An exposed strand edge poses an awkward chemical problem. Its backbone hydrogen-bonding groups are already satisfied by water, so a binder must replace that water with well-aligned partners while also fitting the greasy side chains of the neighbouring helices. Here that surface belongs to the N-terminal methionine N(alpha)-acetyltransferase NatE from flatworms (Platyhelminthes), and the binder is a nanobody. Every structure and outcome below comes from computation, with nothing measured at the bench.

Target sequence: MYKKIELGQLTPHNIKQFRLINQTVFPVTYTEKFYSDVLKNSKMCRLAYFNDIVVGAVSYRIENVVVKNVDLSADDNYGQTSQTVKKCYIMTLGCLAPYRGYGVGTLMLKHVIKSCLKHGGIKSIYLHVHVGNEGAVAFYKRLVLKSLER

Starting nanobody: EVQLVESGGGLVEAGGSLRLSCVASGLTFKLAYMAWFRQVPGQEREFVSHISKSGTTTYYADSVKGRFTISRDNAKNAMYLQMNELKPDDTAVYYCAAYVQVPNEGVGDIYIFFWGQGTQVTVSS

The two are predicted to dock like this:
Amino acid sequence: MYKKIELGQLTPHNIKQFRLINQTVFPVTYTEKFYSDVLKNSKMCRLAYFNDIVVGAVSYRIENVVVKNVDLSADDNYGQTSQTVKKCYIMTLGCLAPYRGYGVGTLMLKHVIKSCLKHGGIKSIYLHVHVGNEGAVAFYKRLVLKSLER
Amino acid sequence: EVQLVESGGGLVEAGGSLRLSCVASGLTFKLAYMAWFRQVPGQEREFVSHISKSGTTTYYADSVKGRFTISRDNAKNAMYLQMNELKPDDTAVYYCAAYVQVPNEGVGDIYIFFWGQGTQVTVSS
Repeated sequence: MYKKIELGQLTPHNIKQFRLINQTVFPVTYTEKFYSDVLKNSKMCRLAYFNDIVVGAVSYRIENVVVKNVDLSADDNYGQTSQTVKKCYIMTLGCLAPYRGYGVGTLMLKHVIKSCLKHGGIKSIYLHVHVGNEGAVAFYKRLVLKSLER
Repeated sequence: EVQLVESGGGLVEAGGSLRLSCVASGLTFKLAYMAWFRQVPGQEREFVSHISKSGTTTYYADSVKGRFTISRDNAKNAMYLQMNELKPDDTAVYYCAAYVQVPNEGVGDIYIFFWGQGTQVTVSS
């Protein structure tokens, strides 16, 4: 039987599944305000389903950012100019350990990229990985290595 | 796997010096921008210093300018922070960060920030 991976929208009906994913995957405890805000902006959240079971989730936001701490994308002239740009910050992107390696993370990341294209005016996407999070490191290291193989 | 291993933290009296090191593996180090951040419990993470891929361009937070010097040695996959004239306000966990740029088709680049576990610096008065 072929396995199917799909993304679905966050709703008040399924918010508990989003909480469970975050609590299982990340060492950080997110506040009630975080979950309320994500639900209010549910277009910027997706649940990932593997054969109708929620196994992953992504949440992101669009920020207006002054070129300082978070715009390390500048060339060697970083920090010498001050300007405001739009960026996409991926707040959470995670998949349950048993379901990693099936393309769930890639599907979620592709969704964020497509959403940013539709939004327009986004100059970059950024995210954070702690080296102790082995699953996230493995996922993003493969992404980096793949980009070098052109 | 990616590793960023900070070392050189510890307890020092005000006015003293420490040298932090961050040794990276599992990344193509010369393709990564490197930075130091610090965090006091209950506060937001604070930028300290940044160094370009080649090591030729550096940037410092105003609170540390003239006292801290960032450097890197790409042959050793290492970044350093020389901290002089330490003040009690410099007490924090110092994190090594490396970020890499991944091209994509039309949004601009994806910037992936990898963070180490941190090293504690405590400055007593």

Residues are numbered sequentially along each chain, without an antibody numbering scheme. At the start, the binder's Asp109 through Trp115, at the end of CDR3 and just beyond, pair with the target strand from Ile125 to Val129 and with Val131. Each mutant is compared with the baseline, the best design up to that point.

## Mutant 1: position 108

The binder's Gly108, in CDR3, only grazes the target's Lys123. Is Gly108→Asn worth synthesizing for tighter binding?

Prediction: No, it probably binds worse. The mutant cannot be placed on the target with confidence. Glycine allows backbone angles that most residues resist, and the loop may need that freedom just before it joins the strand.

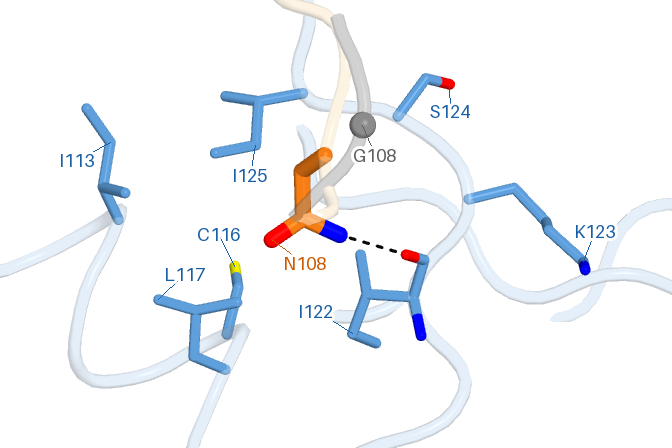
Gly108→Asn near the target's Ile122, Lys123 and Ser124, with the old side chain in gray, the new one in orange and target residues in blue. The close-ups each come from a single predicted structure, whose polar contacts are dashed; the text follows the consensus of the predictions, so the two can differ.

## Mutant 2: position 104

Asn104, also in CDR3, brushes the target's Ile113. How does Asn104→Asp compare with the baseline?

Prediction: It probably underperforms, and its position on the target becomes uncertain. The shape hardly changes, so the new negative charge is the natural suspect, though so faint a contact explains little.

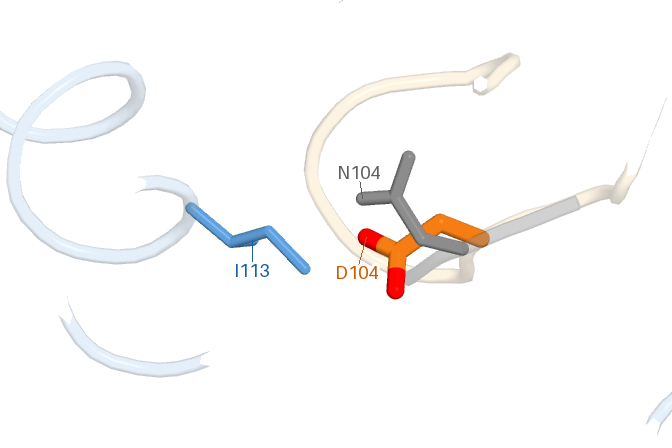
Asn104→Asp beside the target's Ile113.

## Mutant 3: positions 99, 108 and 114

In CDR3, Tyr99 rests on the target's Leu72 and hydrogen-bonds to its backbone, Gly108 skims Lys123, and Phe114 lies against Val129. Is Tyr99→Phe/Gly108→Pro/Phe114→Trp a gain, a loss or a wash?

Prediction: A large loss, with no reliable complex to inspect. The mutant removes a hydroxyl, stiffens a flexible spot and enlarges a ring at the interface. Any of these could be responsible.

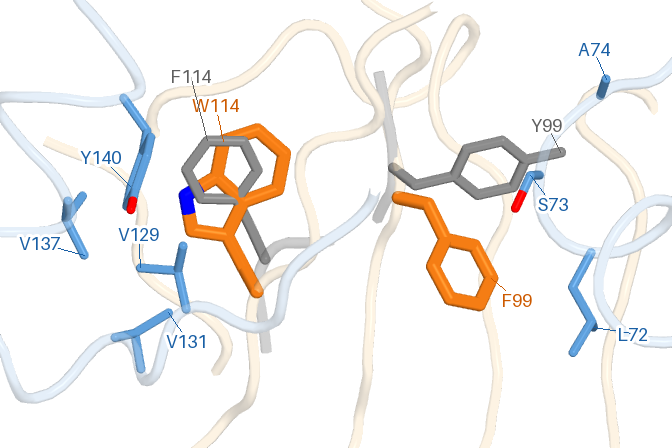
Tyr99→Phe and Phe114→Trp, with target residues including Leu72, Val129 and Tyr140.

## Mutant 4: positions 33, 57 and 114

Tyr33 in CDR1 just reaches the target's Ala74, Thr57 in CDR2 has no consistent partner, and Phe114 covers Val129. Would Tyr33→Leu/Thr57→Tyr/Phe114→Leu loosen the binder's hold?

Prediction: Yes, considerably, and no trustworthy arrangement emerges. Leucine may cover Val129 less well than a flat ring does, but its effect cannot be separated from the other changes.

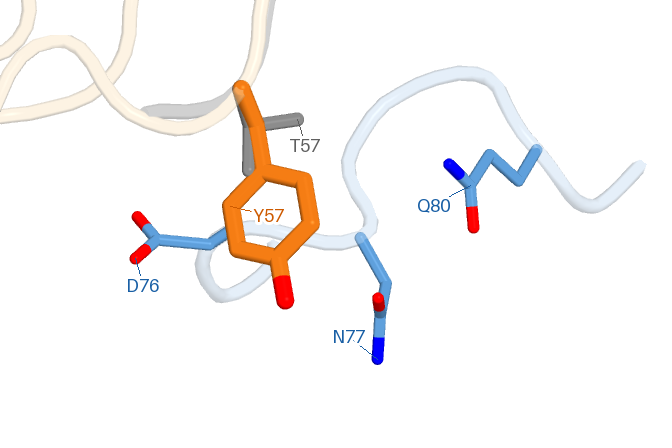
Thr57→Tyr near the target's Asp76, Asn77 and Gln80, with the mutant laid onto the earlier design's pose.

## Mutant 5: position 33

The binder's Tyr33 still has only its light contact with Ala74. Is Tyr33→Lys worth making for a tighter binder?

Prediction: Probably not; binding looks unchanged. Lysine skims the target loop from Leu72 to Asp75 without forming a salt bridge. Elsewhere, the binder's Phe37 meets Leu72 and its Tyr59 meets Asn69, to no net benefit. The ring at position 33 seems dispensable, but the baseline stays.

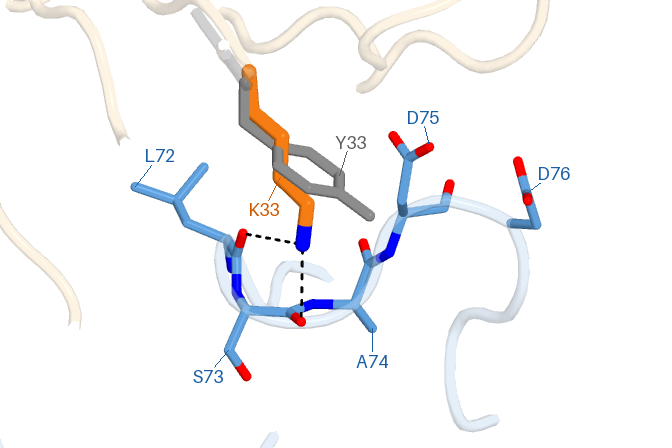
Tyr33→Lys along the target loop from Leu72 to Asp76.

## Mutant 6: positions 31, 107 and 113

Leu31 in CDR1 touches the target's Leu148. In CDR3, Val107 nestles among Cys116, Leu117, Ile122 and Ile125, while Phe113 contacts Leu72 and His128 and pairs its backbone with Leu127 and Val129. How does Leu31→Met/Val107→Trp/Phe113→Asp measure up?

Prediction: It probably falls far below the baseline, and the binding geometry is unresolved. Tryptophan may overfill the space that valine occupies, and aspartate is a poor strand former that brings charge to a ring's packing site. Neither is tested alone.

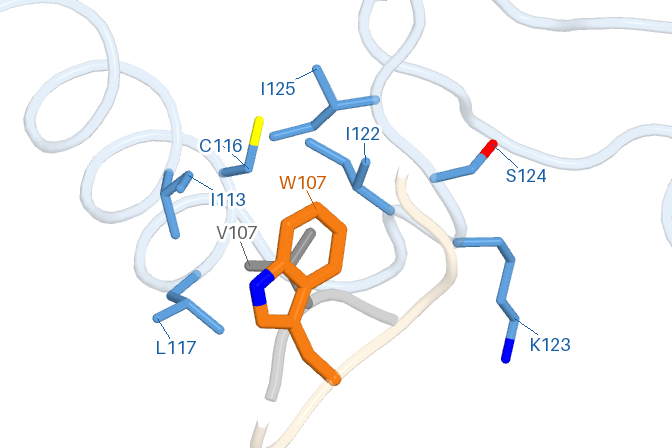
Val107→Trp among target residues including Cys116, Leu117, Ile122 and Ile125.

## Mutant 7: positions 103, 105 and 112

Within CDR3, Pro103 and Glu105 lightly touch the target's Ser147 and Leu117, respectively, and Ile112 sits against Leu127 and Tyr140. What is the verdict on Pro103→Leu/Glu105→Leu/Ile112→Leu: gain, loss or wash?

Prediction: A heavy loss, leaving no dependable placement. Leucine lacks the branching near the backbone that suits isoleucine to strands, which could matter at position 112. The two loop changes could also be the cause.

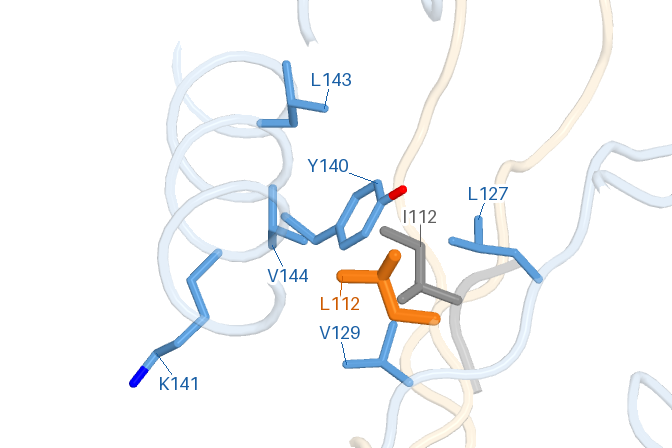
Ile112→Leu, with target residues including Leu127, Tyr140 and Val144.

## Mutant 8: position 109

The binder's Asp109 begins the paired stretch of CDR3 with a backbone hydrogen bond to the target's Ile125. Should Asp109→Pro weaken the grip?

Prediction: No, it tightens it, and this mutant becomes the baseline. The bond to Ile125 survives: proline has no backbone NH to donate, but its carbonyl can still accept. Its ring may hold the loop in a shape ready for pairing.

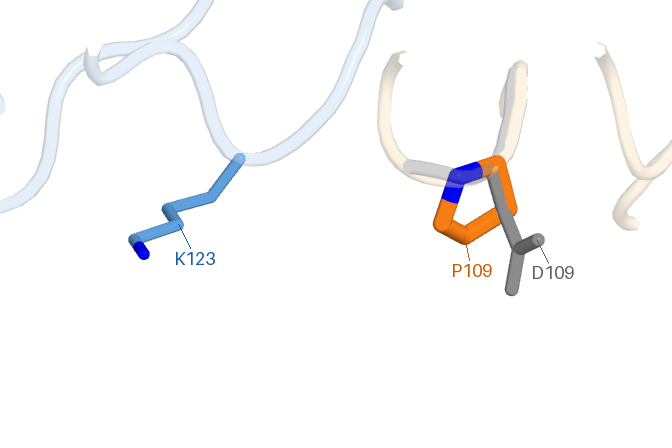
Asp109→Pro near the target's Lys123.

## Mutant 9: position 109

The new Pro109 holds that same backbone bond to Ile125. Does Pro109→Ala merit synthesis if tighter binding is the goal?

Prediction: No, it probably binds worse. The bond persists, and the binder's Tyr111 and Trp115 pick up the target's Ser73 and His130, but Val107 loses Cys116. Since both alanine and aspartate trail proline, the ring's rigidity seems a better explanation than simply removing a charge. Pro109 stays.

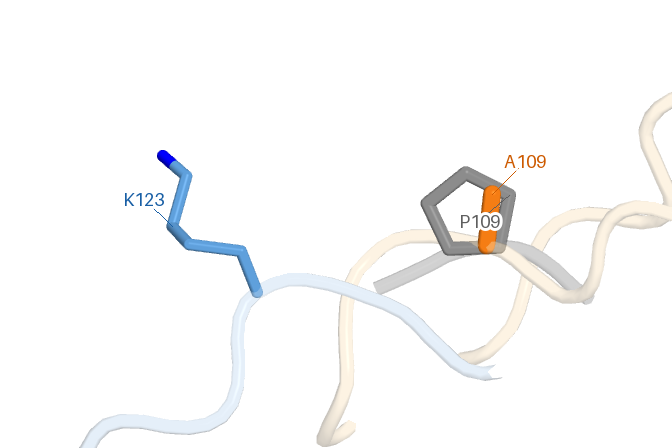
Pro109→Ala near the target's Lys123.

## Mutant 10: positions 26, 110 and 113

In this baseline, the backbone of CDR1's Gly26 hydrogen-bonds to the target's Lys141. The binder's Ile110 contacts the target's Leu109 and Ile125, and Phe113 lies on Tyr126 and His128 while pairing with the strand. Where does Gly26→Thr/Ile110→Phe/Phe113→Tyr stand against the baseline?

Prediction: It probably does worse. Phe110 reaches further, adding the target's Ile90, Leu127 and Leu143, and the binder's Phe114 gains Tyr140. However, Thr26 loses the bond to Lys141, and Tyr113 keeps His128 and the backbone pairing but leaves Tyr126. The wider hydrophobic contact may not repay those losses, although no single change can be blamed.

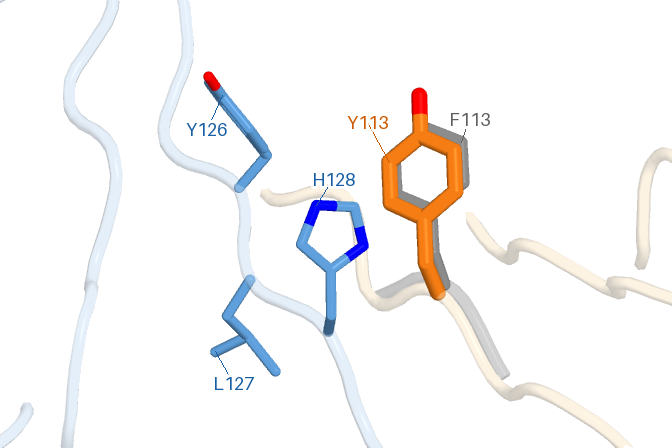
Phe113→Tyr beside the target's Tyr126, Leu127 and His128.

## Mutant 11: position 102

Val102 in CDR3 leans on Val144 in a target helix. Does Val102→Gln come out as a gain, a loss or a wash?

Prediction: A large loss, and the binder no longer has a convincing position. This change stands alone, so it is informative. A longer, polar side chain probably pays to shed water against this greasy patch and finds no hydrogen bond in return.

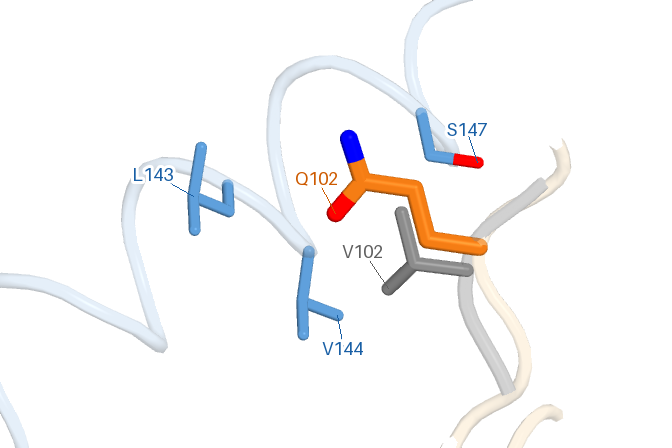
Val102→Gln by the target's Leu143, Val144 and Ser147.

## Mutant 12: positions 104, 111 and 113

Asn104 grazes the target's Ile113. In the paired stretch, the binder's Tyr111 rests on Ser124 and Tyr126, with backbone bonds to Ile125 and Leu127, and Phe113 rests on Tyr126 and His128. Would you expect Asn104→Gln/Tyr111→Glu/Phe113→Tyr to loosen the hold?

Prediction: No, it tightens it, and all three changes enter the baseline. Glu111 keeps the packing and backbone bonds while adding a salt bridge to the target's Lys87 and a hydrogen bond to Ser124. Gln104 and Tyr113 touch what their predecessors did. Elsewhere, the binder's Tyr33 gains Leu72, Pro109 gains Ser124 and Ile110 loses Ile125. The new charge pairing is a plausible source of the improvement, but no mutant isolates it.

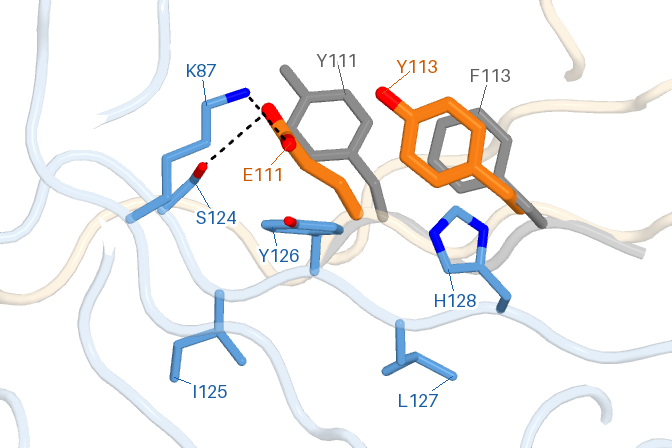
Tyr111→Glu and Phe113→Tyr, with target residues including Lys87, Ser124, Tyr126 and His128.

## Mutant 13: position 103

The binder's Pro103 makes glancing contact with the target's Ser147. Is Pro103→Arg worth making to strengthen binding?

Prediction: Probably not; binding looks about the same. Arginine merely brushes the target's Arg150. This position appears peripheral enough to accept a long, charged side chain, and the baseline keeps proline.

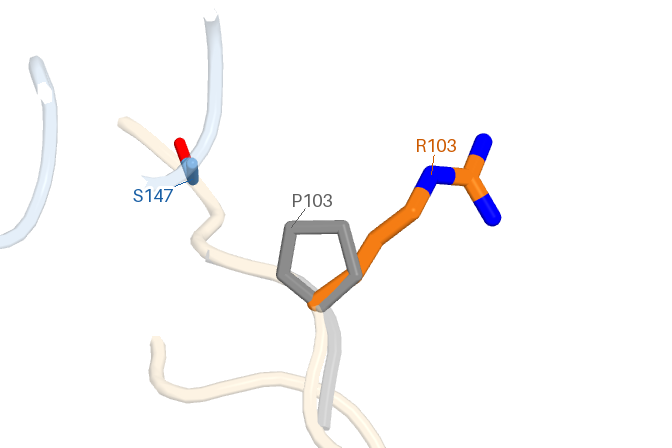
Pro103→Arg near the target's Ser147.

## Mutant 14: position 110

The binder's Ile110 now rests on the target's Leu109. How does Ile110→Leu fare against the baseline?

Prediction: It probably matches it. Leucine keeps that contact and adds Ile125. The binder's Tyr33 gains Ala74 and Tyr59 packs and hydrogen-bonds with Asn69, while Val102 loses Leu143. Either aliphatic shape seems to serve here, and isoleucine stays.

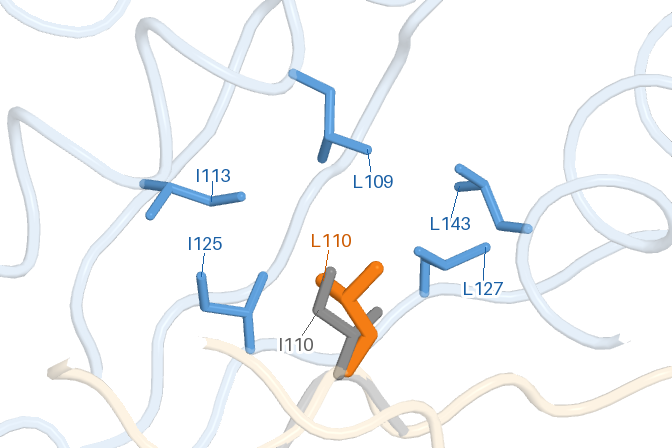
Ile110→Leu among target residues including Leu109, Ile125 and Leu127.

## Mutant 15: position 103

Pro103 remains at the fringe, just touching the target's Ser147. Is Pro103→Ala a gain, a loss or a wash?

Prediction: A wash, so the baseline stands. Alanine, like arginine, only skims the target's Arg150. With such different side chains performing alike, proline's rigidity seems to matter much less here than at binder position 109.

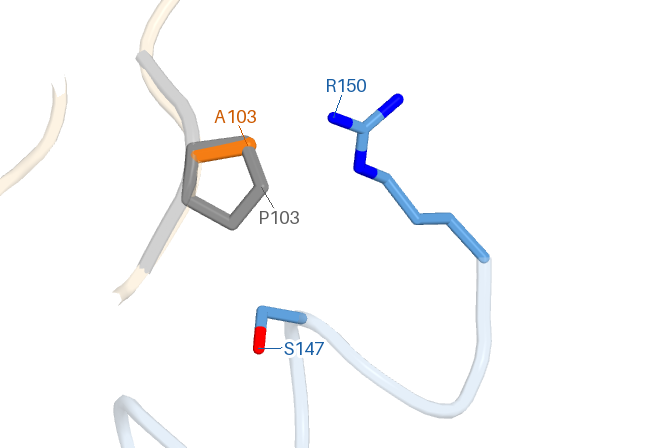
Pro103→Ala near the target's Ser147 and Arg150.

## Mutant 16: position 33

In the current baseline, CDR1's Tyr33 sits against the target's Leu72. Would Tyr33→Thr slacken the binder's grip?

Prediction: No, it tightens it, and the change is kept. Threonine itself hardly touches Leu72, but the binder's Ala35 now packs there and His50 hydrogen-bonds to the backbone of the target's Val70. A short side chain may let this target loop settle closer. That would fit the neutral result for the longer lysine on an earlier baseline; leucine was tried only alongside other changes.

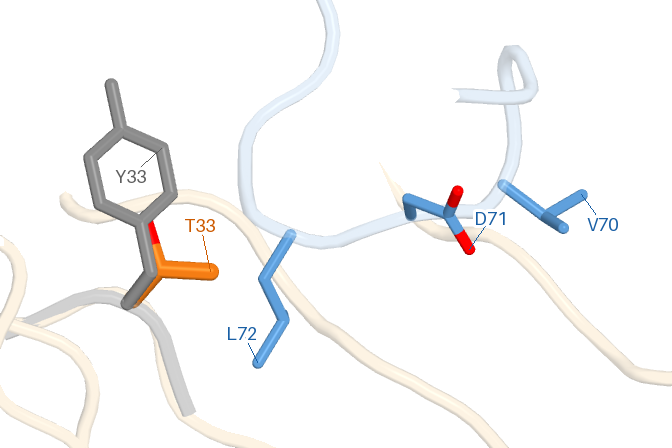
Tyr33→Thr beside the target's Val70, Asp71 and Leu72.

## What this target wants

The best design overall carries Tyr33→Thr/Asn104→Gln/Asp109→Pro/Tyr111→Glu/Phe113→Tyr. It is predicted to bind far better than the starting nanobody, with a confidently modelled interface.

Final sequence: EVQLVESGGGLVEAGGSLRLSCVASGLTFKLATMAWFRQVPGQEREFVSHISKSGTTTYYADSVKGRFTISRDNAKNAMYLQMNELKPDDTAVYYCAAYVQVPQEGVGPIEIYFWGQGTQVTVSS

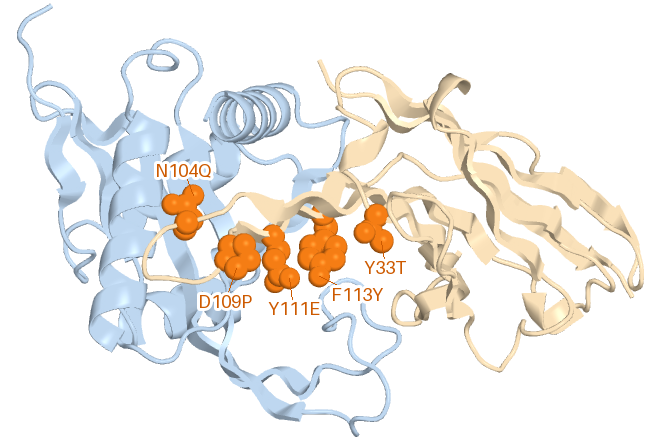
The final complex, with the target in pale blue, the binder in pale orange and side chains that differ from the start as orange spheres.

The predictions favor a binder that extends the target's sheet, with backbone bonds from binder positions 109, 111, 113 and 115 to the target's Ile125, Leu127, Val129 and Val131. Proline is the preferred residue of those tried at the entry to that stretch, with glycine before it. Glutamate at 111 complements the target's Lys87 and Ser124, and an aromatic ring at 113 covers Tyr126 and His128, although support for Glu111 and Tyr113 comes from a combined mutant.

Around the strand, the favored designs keep nonpolar side chains against the target's helices: Val102 on Leu143 and Val144, Val107 on Leu117, isoleucine or leucine at 110 on the target's Leu109, and Ile112 and Phe114 on Tyr140. A small threonine at binder position 33 appears to leave room for the target's Val70 and Leu72, while position 103 is permissive.

The clearest changes to avoid are glutamine at binder position 102, aspartate at 104, asparagine at 108 and alanine in place of Pro109. Replacing Val107, Ile112 or Phe114 also looks risky, though each was changed only in combination with others.